# A minibinder at the strand and helix surface of an ArsR family regulator

## The binder and its site

The target was an ArsR family transcriptional regulator from *Kiloniella*; the chain used may be a single domain of it. The binder was a minibinder of 89 residues. All structures described here were computed, as was the direction of every change in binding, and none of it was tested by experiment.

Target sequence: MKIDNFDKAILRLLQENSRLKSDSIAEQVGLSATACQRRIKRLRDMGAIEREIAVINPDLSTHQLTLIVQVVIERCHAEMLDRLTAQFLAEPEIQQCYNVTGAFDFLLIVTAENMTSYDRFTKRVFFDNPAIQEFTTTVVMENVKRGLELPI

Starting binder sequence: MSKKLGKYISAPMYRKEDGSQEVKPKDVDAFEVFKKFGITKKEFDELVAKAEKEAAEVKKEEDIHLEMFAILTLAELAKNLIKEKKKKQ

Predicted starting complex, target first:
Amino acid sequence: MKIDNFDKAILRLLQENSRLKSDSIAEQVGLSATACQRRIKRLRDMGAIEREIAVINPDLSTHQLTLIVQVVIERCHAEMLDRLTAQFLAEPEIQQCYNVTGAFDFLLIVTAENMTSYDRFTKRVFFDNPAIQEFTTTVVMENVKRGLELPI
Amino acid sequence: MSKKLGKYISAPMYRKEDGSQEVKPKDVDAFEVFKKFGITKKEFDELVAKAEKEAAEVKKEEDIHLEMFAILTLAELAKNLIKEKKKKQ
Repeated sequence: MKIDNFDKAILRLLQENSRLKSDSIAEQVGLSATACQRRIKRLRDMGAIEREIAVINPDLSTHQLTLIVQVVIERCHAEMLDRLTAQFLAEPEIQQCYNVTGAFDFLLIVTAENMTSYDRFTKRVFFDNPAIQEFTTTVVMENVKRGLELPI
Repeated sequence: MSKKLGKYISAPMYRKEDGSQEVKPKDVDAFEVFKKFGITKKEFDELVAKAEKEAAEVKKEEDIHLEMFAILTLAELAKNLIKEKKKKQ
């Protein structure tokens, strides 16, 4: 996937505010409006812009509790691991899931309405799943930084 | 419960060979962790009492999770207190 310096400047602006008009972007990066529109369309079509989403004010969410969960899996068959991964992908409470190096196997970012709902979630997803040997929950005290921007 | 509650800040749940689950103890002083967020000893003791009350109100059908619930509830209550303090600034 090849992009030039104009493409990079466009992407930097769109990462900060994807509602910027193509005319405004064109002015800032030094392109004609038409050239900028074509580049933005190409960047979307080629997948350089993976997706575009609205970032909701977290105060509006019913899930005000955020937990970081470290999961250690049992030594098990690949079939059980595949089923576990598919389950994690399907769970709406699991906002993020990373397979990691180190002393545990997965790092999950989980959101829940309250501790009672989290308790039920752990029973459904962790305790009832024999592929999971251990999980450790910590509570997020503050969202110090939570962004998706990538340096380009 | 209250003596153990003050010693944990996370809930490591462990599956034993017989399929049962337990909280794996960690030797960490919860007050020393929460003190870093500006929680006083008086506030911490009040949060422990509140977490114990909330855990006691949870019905017996959740006994295997009761320690996890209490530990994490203490942390949730501390988080809420810190958030309230920041709003007053």

In the starting model, the binder met the target through two surfaces. Its first strand ran alongside the target strand Q133–V139: the binder's A11, M13 and R15 formed backbone-to-backbone hydrogen bonds with the target's T137, F135 and Q133. The side chain of R15 also reached backbone groups in the target's F126–I132 segment. Beside it, Q21 on the binder's second strand lay against the target's F127.

The other surface was the binder's helix 4. Its M68, F69, L72 and A75 lay over a largely nonpolar region that included the target's M115, Y118, F135 and V139. Around this core, the binder's K83 and K86 formed salt bridges with the target's D59 and E142, while F34 and F37 on helix 2 rested on the target's M141. One feature looked less comfortable: the binder's E62 sat near the target's D119, which carries the same charge.

## The paired strands: M13 and Q21

The first variant carried M13L, in the middle of the binder's first strand. The modelled interface was essentially unchanged, and the parent sequence was retained. M13 had packed against the target's F127 and F135 while its backbone paired with F135, and L13 did the same. Both side chains are nonpolar and similar in size, which probably explains the near equivalence.

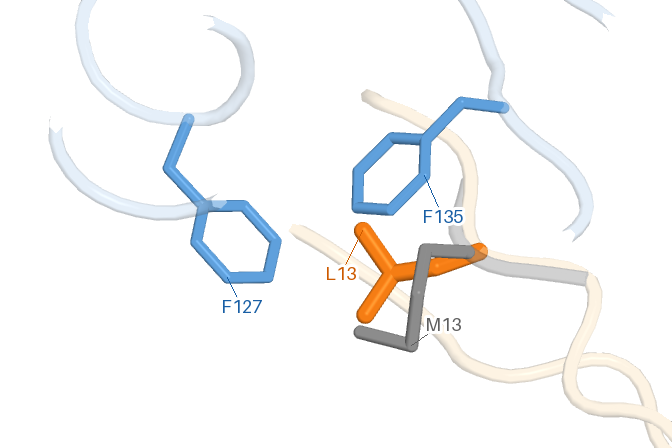
Close-up of M13L, with the old side chain in gray, the new one in orange and the target's F127 and F135 in blue. In every panel, a dashed line is a polar contact in that particular model; the text follows the consensus of the predictions, so the two can differ.

The next variant, Q21E, placed a negative charge on the second strand. It was predicted to bind about as well as the parent sequence, which again stood. Q21 had hydrogen-bonded to the backbone of the target's F127 and packed on its ring; E21 kept only the packing. Elsewhere, the backbone of the binder's D63 gained a hydrogen bond to the target's K123, while R15 lost its packing on Q133. These mixed shifts may have offset one another.

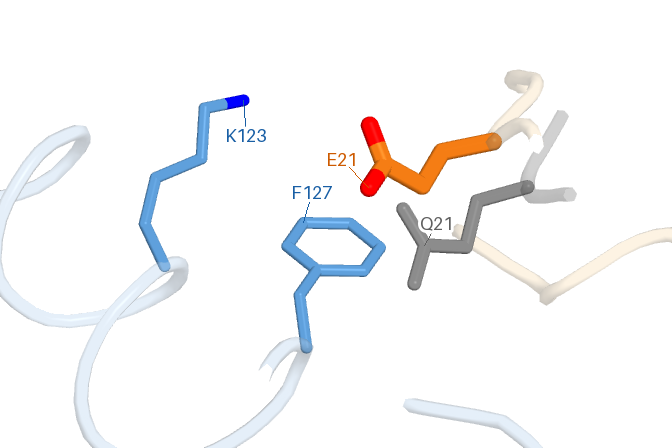
Close-up of Q21E, with the target's K123 and F127 drawn.

## Helix 4 and the second strand: L72 and Q21

L72A shortened a side chain at the centre of helix 4. It made a poorer predicted binder and was not carried forward. L72 had lain among the target's M115, Y118, T137 and V139, whereas A72 could not be placed with confidence, so no contact could be assigned to it. The likely reason is size: alanine is too small to fill the space that leucine had occupied.

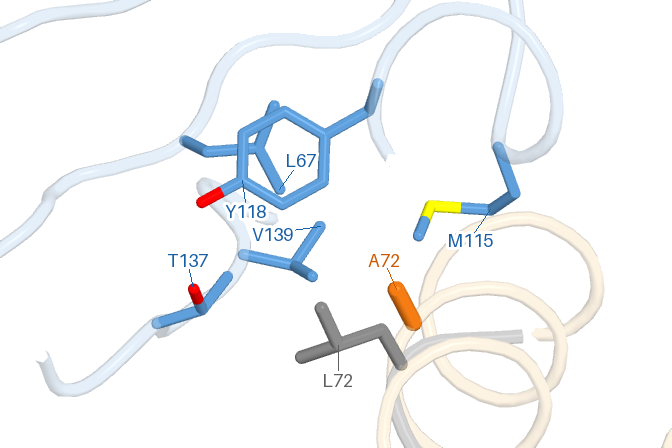
Close-up of L72A, with the target's L67, M115, Y118, T137 and V139 drawn.

Q21R returned to the second strand, this time with a long, positively charged side chain. The modelled interface improved, and R21 became part of the parent sequence. Q21 had bonded to the backbone of F127 alone; R21 reached the backbone of the target's F126, F127 and I132 and packed on both F127 and F135. Some of the neighbouring R15's contacts were lost, including its side chain's bond to the F127 backbone. The greater reach of arginine plausibly outweighed that loss.

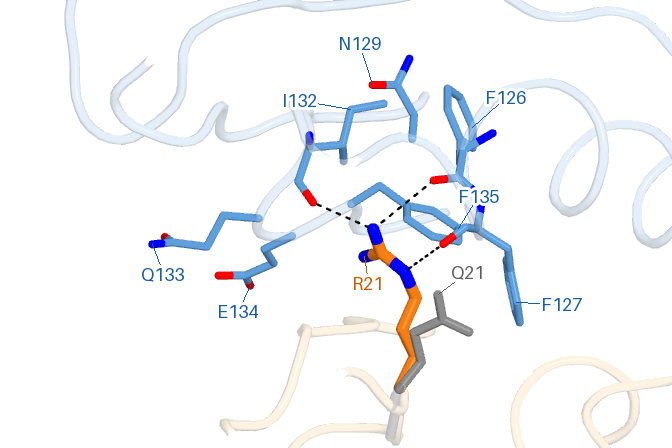
Close-up of Q21R, with the target's F126, F127, N129, I132, Q133, E134 and F135 drawn.

## Combined changes across the strands and helix 4

P12S and M68L were made together, one on the first strand and the other on helix 4. The pair was a poorer predicted binder than the parent sequence, so neither mutation was kept. P12 had packed on the target's T136; S12 added hydrogen bonds to E134 and T136. M68 had touched T122 and F135, but L68 retained only F135. The salt bridge between the binder's E62 and the target's R120 also disappeared, as did the D63 backbone bond to K123. These losses may have outweighed the new polar contacts, but the separate effects of the two mutations could not be told apart.

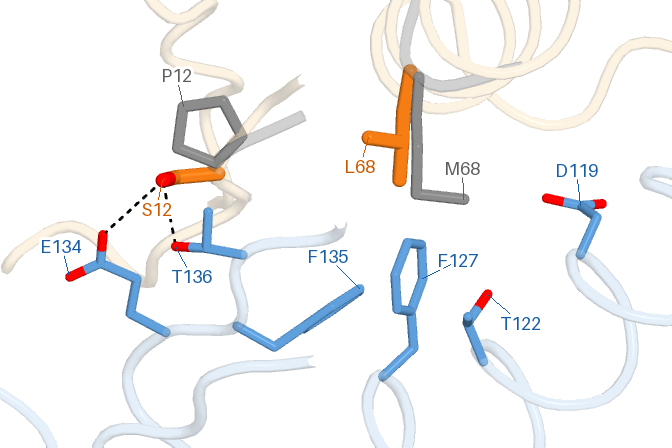
Close-up of P12S and M68L, with the target's D119, T122, F127, E134, F135 and T136 drawn.

M13Q and R21I altered the two neighbouring strands at once. The modelled interface deteriorated, and the parent sequence kept M13 and R21. Q13 preserved both the backbone pairing and the packing with the target's F135. I21, by contrast, kept contact with F127 but lost the hydrogen bonds that R21 had made to the target backbone. R15 recovered some contacts nearby, while A11 lost its pairing with T137. The loss of polar reach at position 21 is a plausible contributor, though the result belongs to the pair.

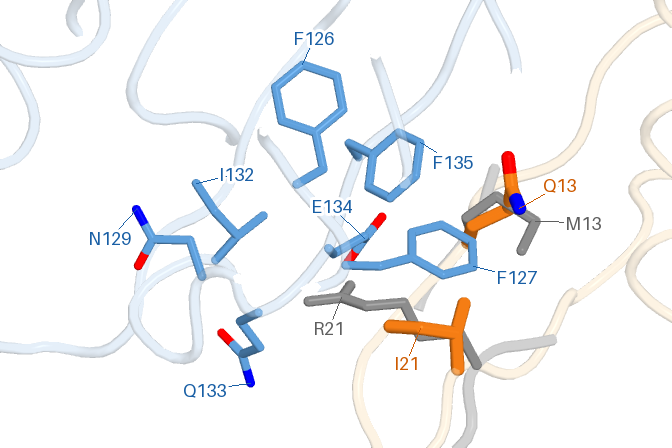
Close-up of M13Q and R21I, with the target's F126, F127, N129, I132, Q133, E134 and F135 drawn.

P12Q and E76V again joined a first-strand mutation to one on helix 4. Together they gave a poorer predicted binder, and the parent sequence was unchanged. Q12 still packed on the target's T136 and added a hydrogen bond to E134. V76 kept the contacts of E76 with L65 and M115 and added V139. On contacts alone the variant looked no worse, so they do not explain the result, nor do they show which mutation was responsible.

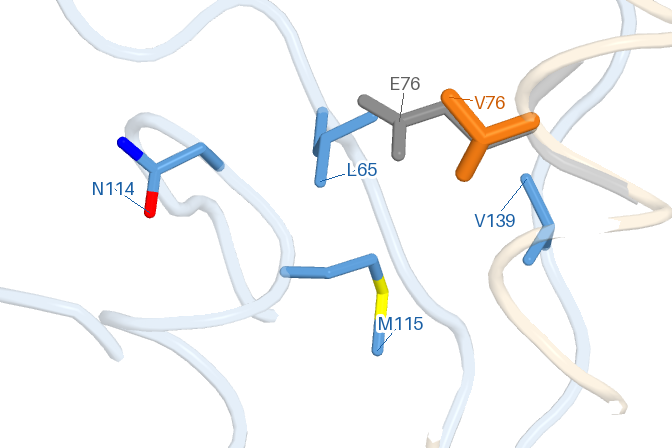
Close-up of E76V, with the target's L65, N114, M115 and V139 drawn.

## The first strand's outer end and the rim of helix 4

A11Y put a large aromatic side chain near the start of the first strand. The modelled interface deteriorated, so A11 stayed. A11 had paired through its backbone with the target's T137; in the variant that pairing was gone, and Y11 made only a marginal contact with F135. The bulk of tyrosine may have been hard to accommodate beside the paired strands.

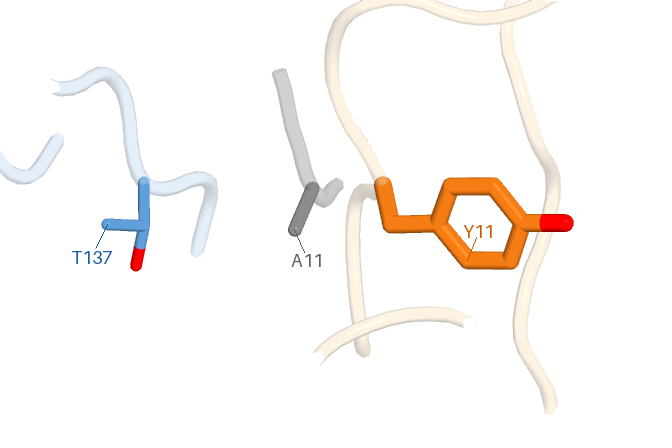
Close-up of A11Y, with the target's T137 drawn.

F69V trimmed an aromatic residue on helix 4. This was a far poorer predicted binder, and the parent sequence kept F69. The phenylalanine had packed on the target's M115 and T116, but the model gave no dependable position for V69. Valine is much smaller, and probably left this part of the surface poorly filled.

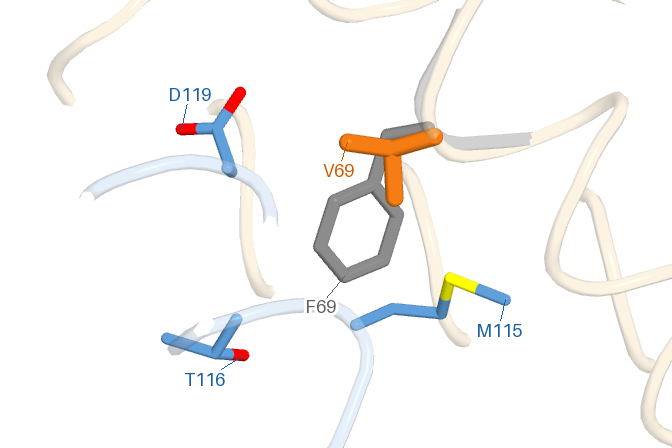
Close-up of F69V, with the target's M115, T116 and D119 drawn.

A11M tested a long, flexible side chain at the start of the first strand. It too was a poorer predicted binder and was set aside. Unlike Y11, M11 kept the backbone pairing with the target's T137. The only recorded loss was at a distance, where the binder's L72 no longer packed on V139. The local contacts therefore leave the decline largely unexplained.

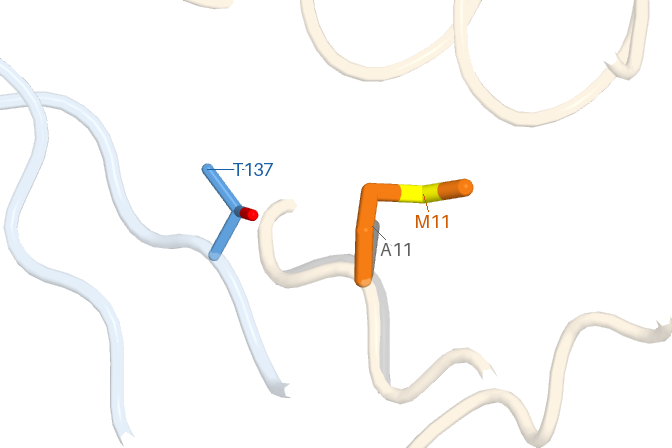
Close-up of A11M, with the target's T137 drawn.

E62D shortened an acidic side chain in the loop before helix 4 while preserving its charge. The modelled interface deteriorated, and E62 remained. In the parent sequence, E62 had formed a salt bridge with the target's R120 and packed on T116; D62 only grazed R120. The shorter side chain probably could not reach far enough to keep the charge pair.

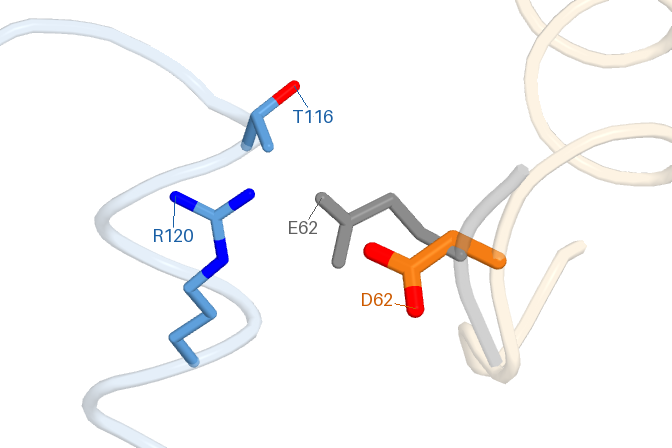
Close-up of E62D, with the target's T116 and R120 drawn.

F69Y kept the aromatic ring on helix 4 but added a hydroxyl group. It was a poorer predicted binder, so F69 was again retained. Y69 still packed on the target's M115 but lost T116, and the salt bridge from the binder's E62 to R120 was absent. A polar group may have suited this mainly nonpolar contact less well.

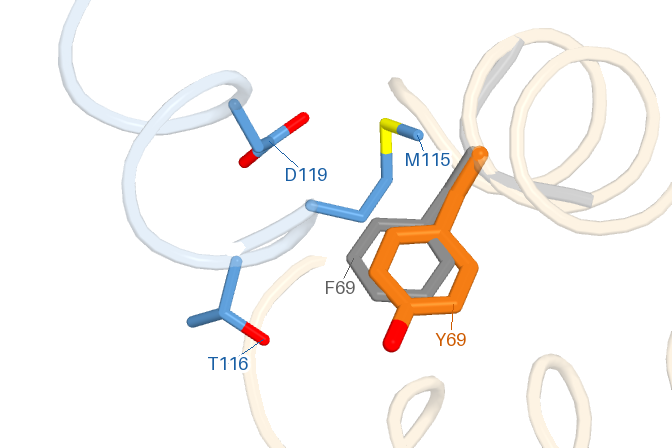
Close-up of F69Y, with the target's M115, T116 and D119 drawn.

## The second strand and helix 2: positions 21 and 34

R21W and F34Y changed the second strand and helix 2 together. The modelled interface improved greatly, and both mutations entered the parent sequence. W21 gave up some of arginine's backbone hydrogen bonds, keeping the one to F127, but packed across the target's F127, I132, Q133, E134 and F135. Y34 stayed against M141, just as F34 had. The broad aromatic surface of W21 may account for much of the gain, although F34Y was never tested alone and its share is unknown.

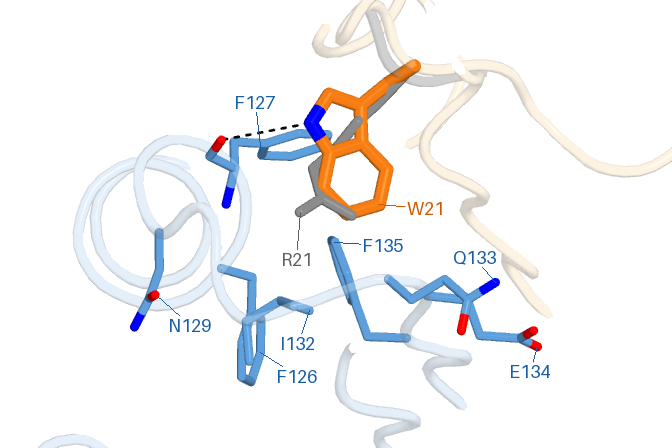
Close-up of R21W, with the target's F126, F127, I132, N129, Q133, E134 and F135 drawn.

W21F then replaced the larger aromatic side chain with a smaller one, with Y34 still in place. The variant was a better predicted binder again, and F21 was carried forward. F21 kept the packing on the target's F127, I132, Q133 and F135, but lost contact with E134 and the hydrogen bond to the F127 backbone. Elsewhere, the backbones of the binder's D63 and H65 bonded to K123 and D119. A compact, wholly nonpolar ring may fit this patch better, though the contacts lost at position 21 itself would not have foretold the gain.

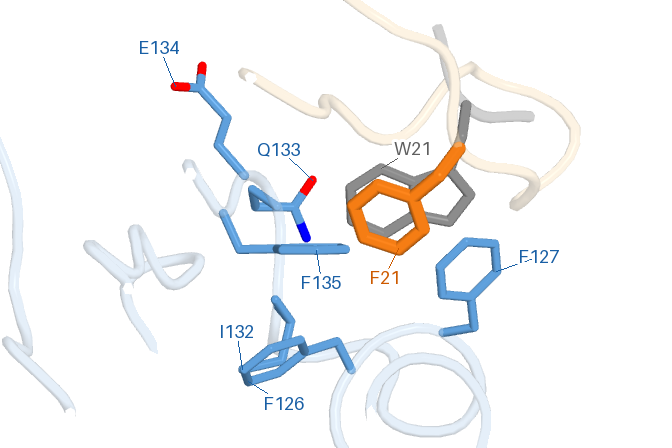
Close-up of W21F, with the target's F126, F127, I132, Q133, E134 and F135 drawn.

## The first strand and helix 4 revisited: A11 and F69

A11G removed the small side chain near the start of the first strand. It was a far poorer predicted binder, and A11 was kept. The backbone pairing with the target's T137 was lost, leaving G11 with slight contacts to F135 and T136. The salt bridge between the binder's K24 and the target's E134 also vanished. Glycine is more flexible than alanine, which may have made the strand harder to hold in place.

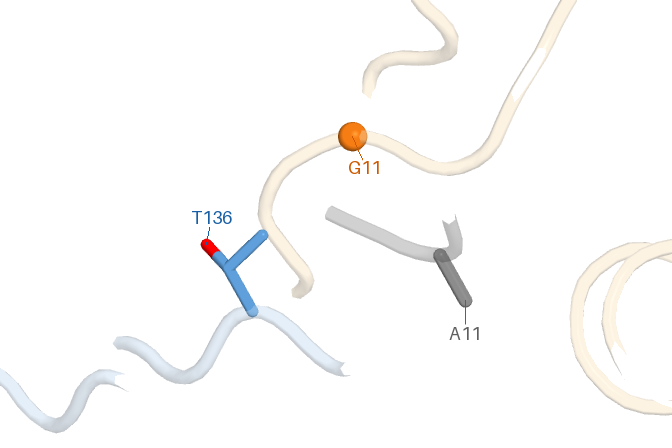
Close-up of A11G, with the old binder laid onto the new pose and the target's T136 drawn.

F69M exchanged the aromatic ring on helix 4 for a long, flexible, nonpolar side chain. The modelled interface was neither clearly better nor clearly worse, and the parent sequence was left as it was. M69 kept the packing on the target's M115 and added D119, while H65 lost F127 and L72 lost V139. Methionine may have been long and nonpolar enough to stand in for phenylalanine.

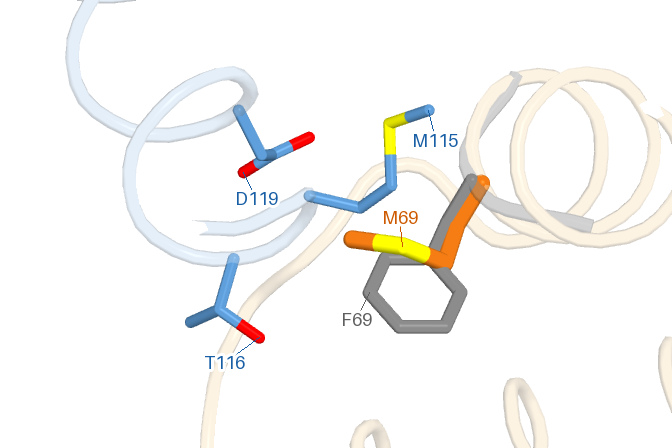
Close-up of F69M, with the target's M115, T116 and D119 drawn.

## The resulting design

The best design was the parent sequence that carried F21 and Y34, and it was a far better predicted binder than the starting design. It differed from the start only by Q21F and F34Y.

Final binder sequence: MSKKLGKYISAPMYRKEDGSFEVKPKDVDAFEVYKKFGITKKEFDELVAKAEKEAAEVKKEEDIHLEMFAILTLAELAKNLIKEKKKKQ

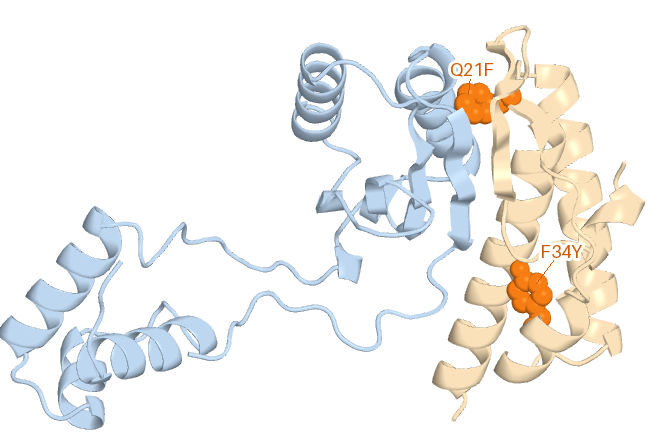
The whole final complex, with the target in pale blue, the binder in pale orange and the side chains that differ from the start as orange spheres.

## What this target wants from a binder

The predictions favoured a binder that joined a paired strand to a well-filled nonpolar helix face. On the first strand, alanine was preferred at position 11: glycine, methionine and tyrosine all fared worse. Keeping the pairing with the target's T137 seemed useful but not sufficient, since M11 retained it and still declined. At position 13, methionine and leucine were interchangeable; glutamine was tried only alongside R21I, so its own effect remains open. Likewise, serine and glutamine at position 12 appeared only in losing pairs, which is weak evidence for keeping proline.

Position 21 offered the clearest route to improvement. It faces the target's F127, I132 and F135, and the predictions favoured an aromatic side chain there, phenylalanine above tryptophan. Arginine was better than glutamine, and glutamate was no better. Isoleucine did poorly in its pair, so a nonpolar side chain may not be enough without the aromatic ring. Tyrosine at position 34 was compatible with the best design, but its separate value is unknown.

On helix 4, the predictions favoured side chains that filled the space beside the target's M115. Leucine at position 72 was preferred to alanine. At position 69, phenylalanine and methionine were about equal, while valine and tyrosine were worse; short or more polar replacements are therefore best avoided there. In the adjoining loop, glutamate at position 62 was preferred to the shorter aspartate, consistent with a need to reach the target's R120. M68L and E76V were each tested only in combination, so neither can be ruled out.

Other contacts in the final model, including those of R15, F37, A75, K79 and K86, were never varied. They are reasonable features to preserve, but their importance remains untested.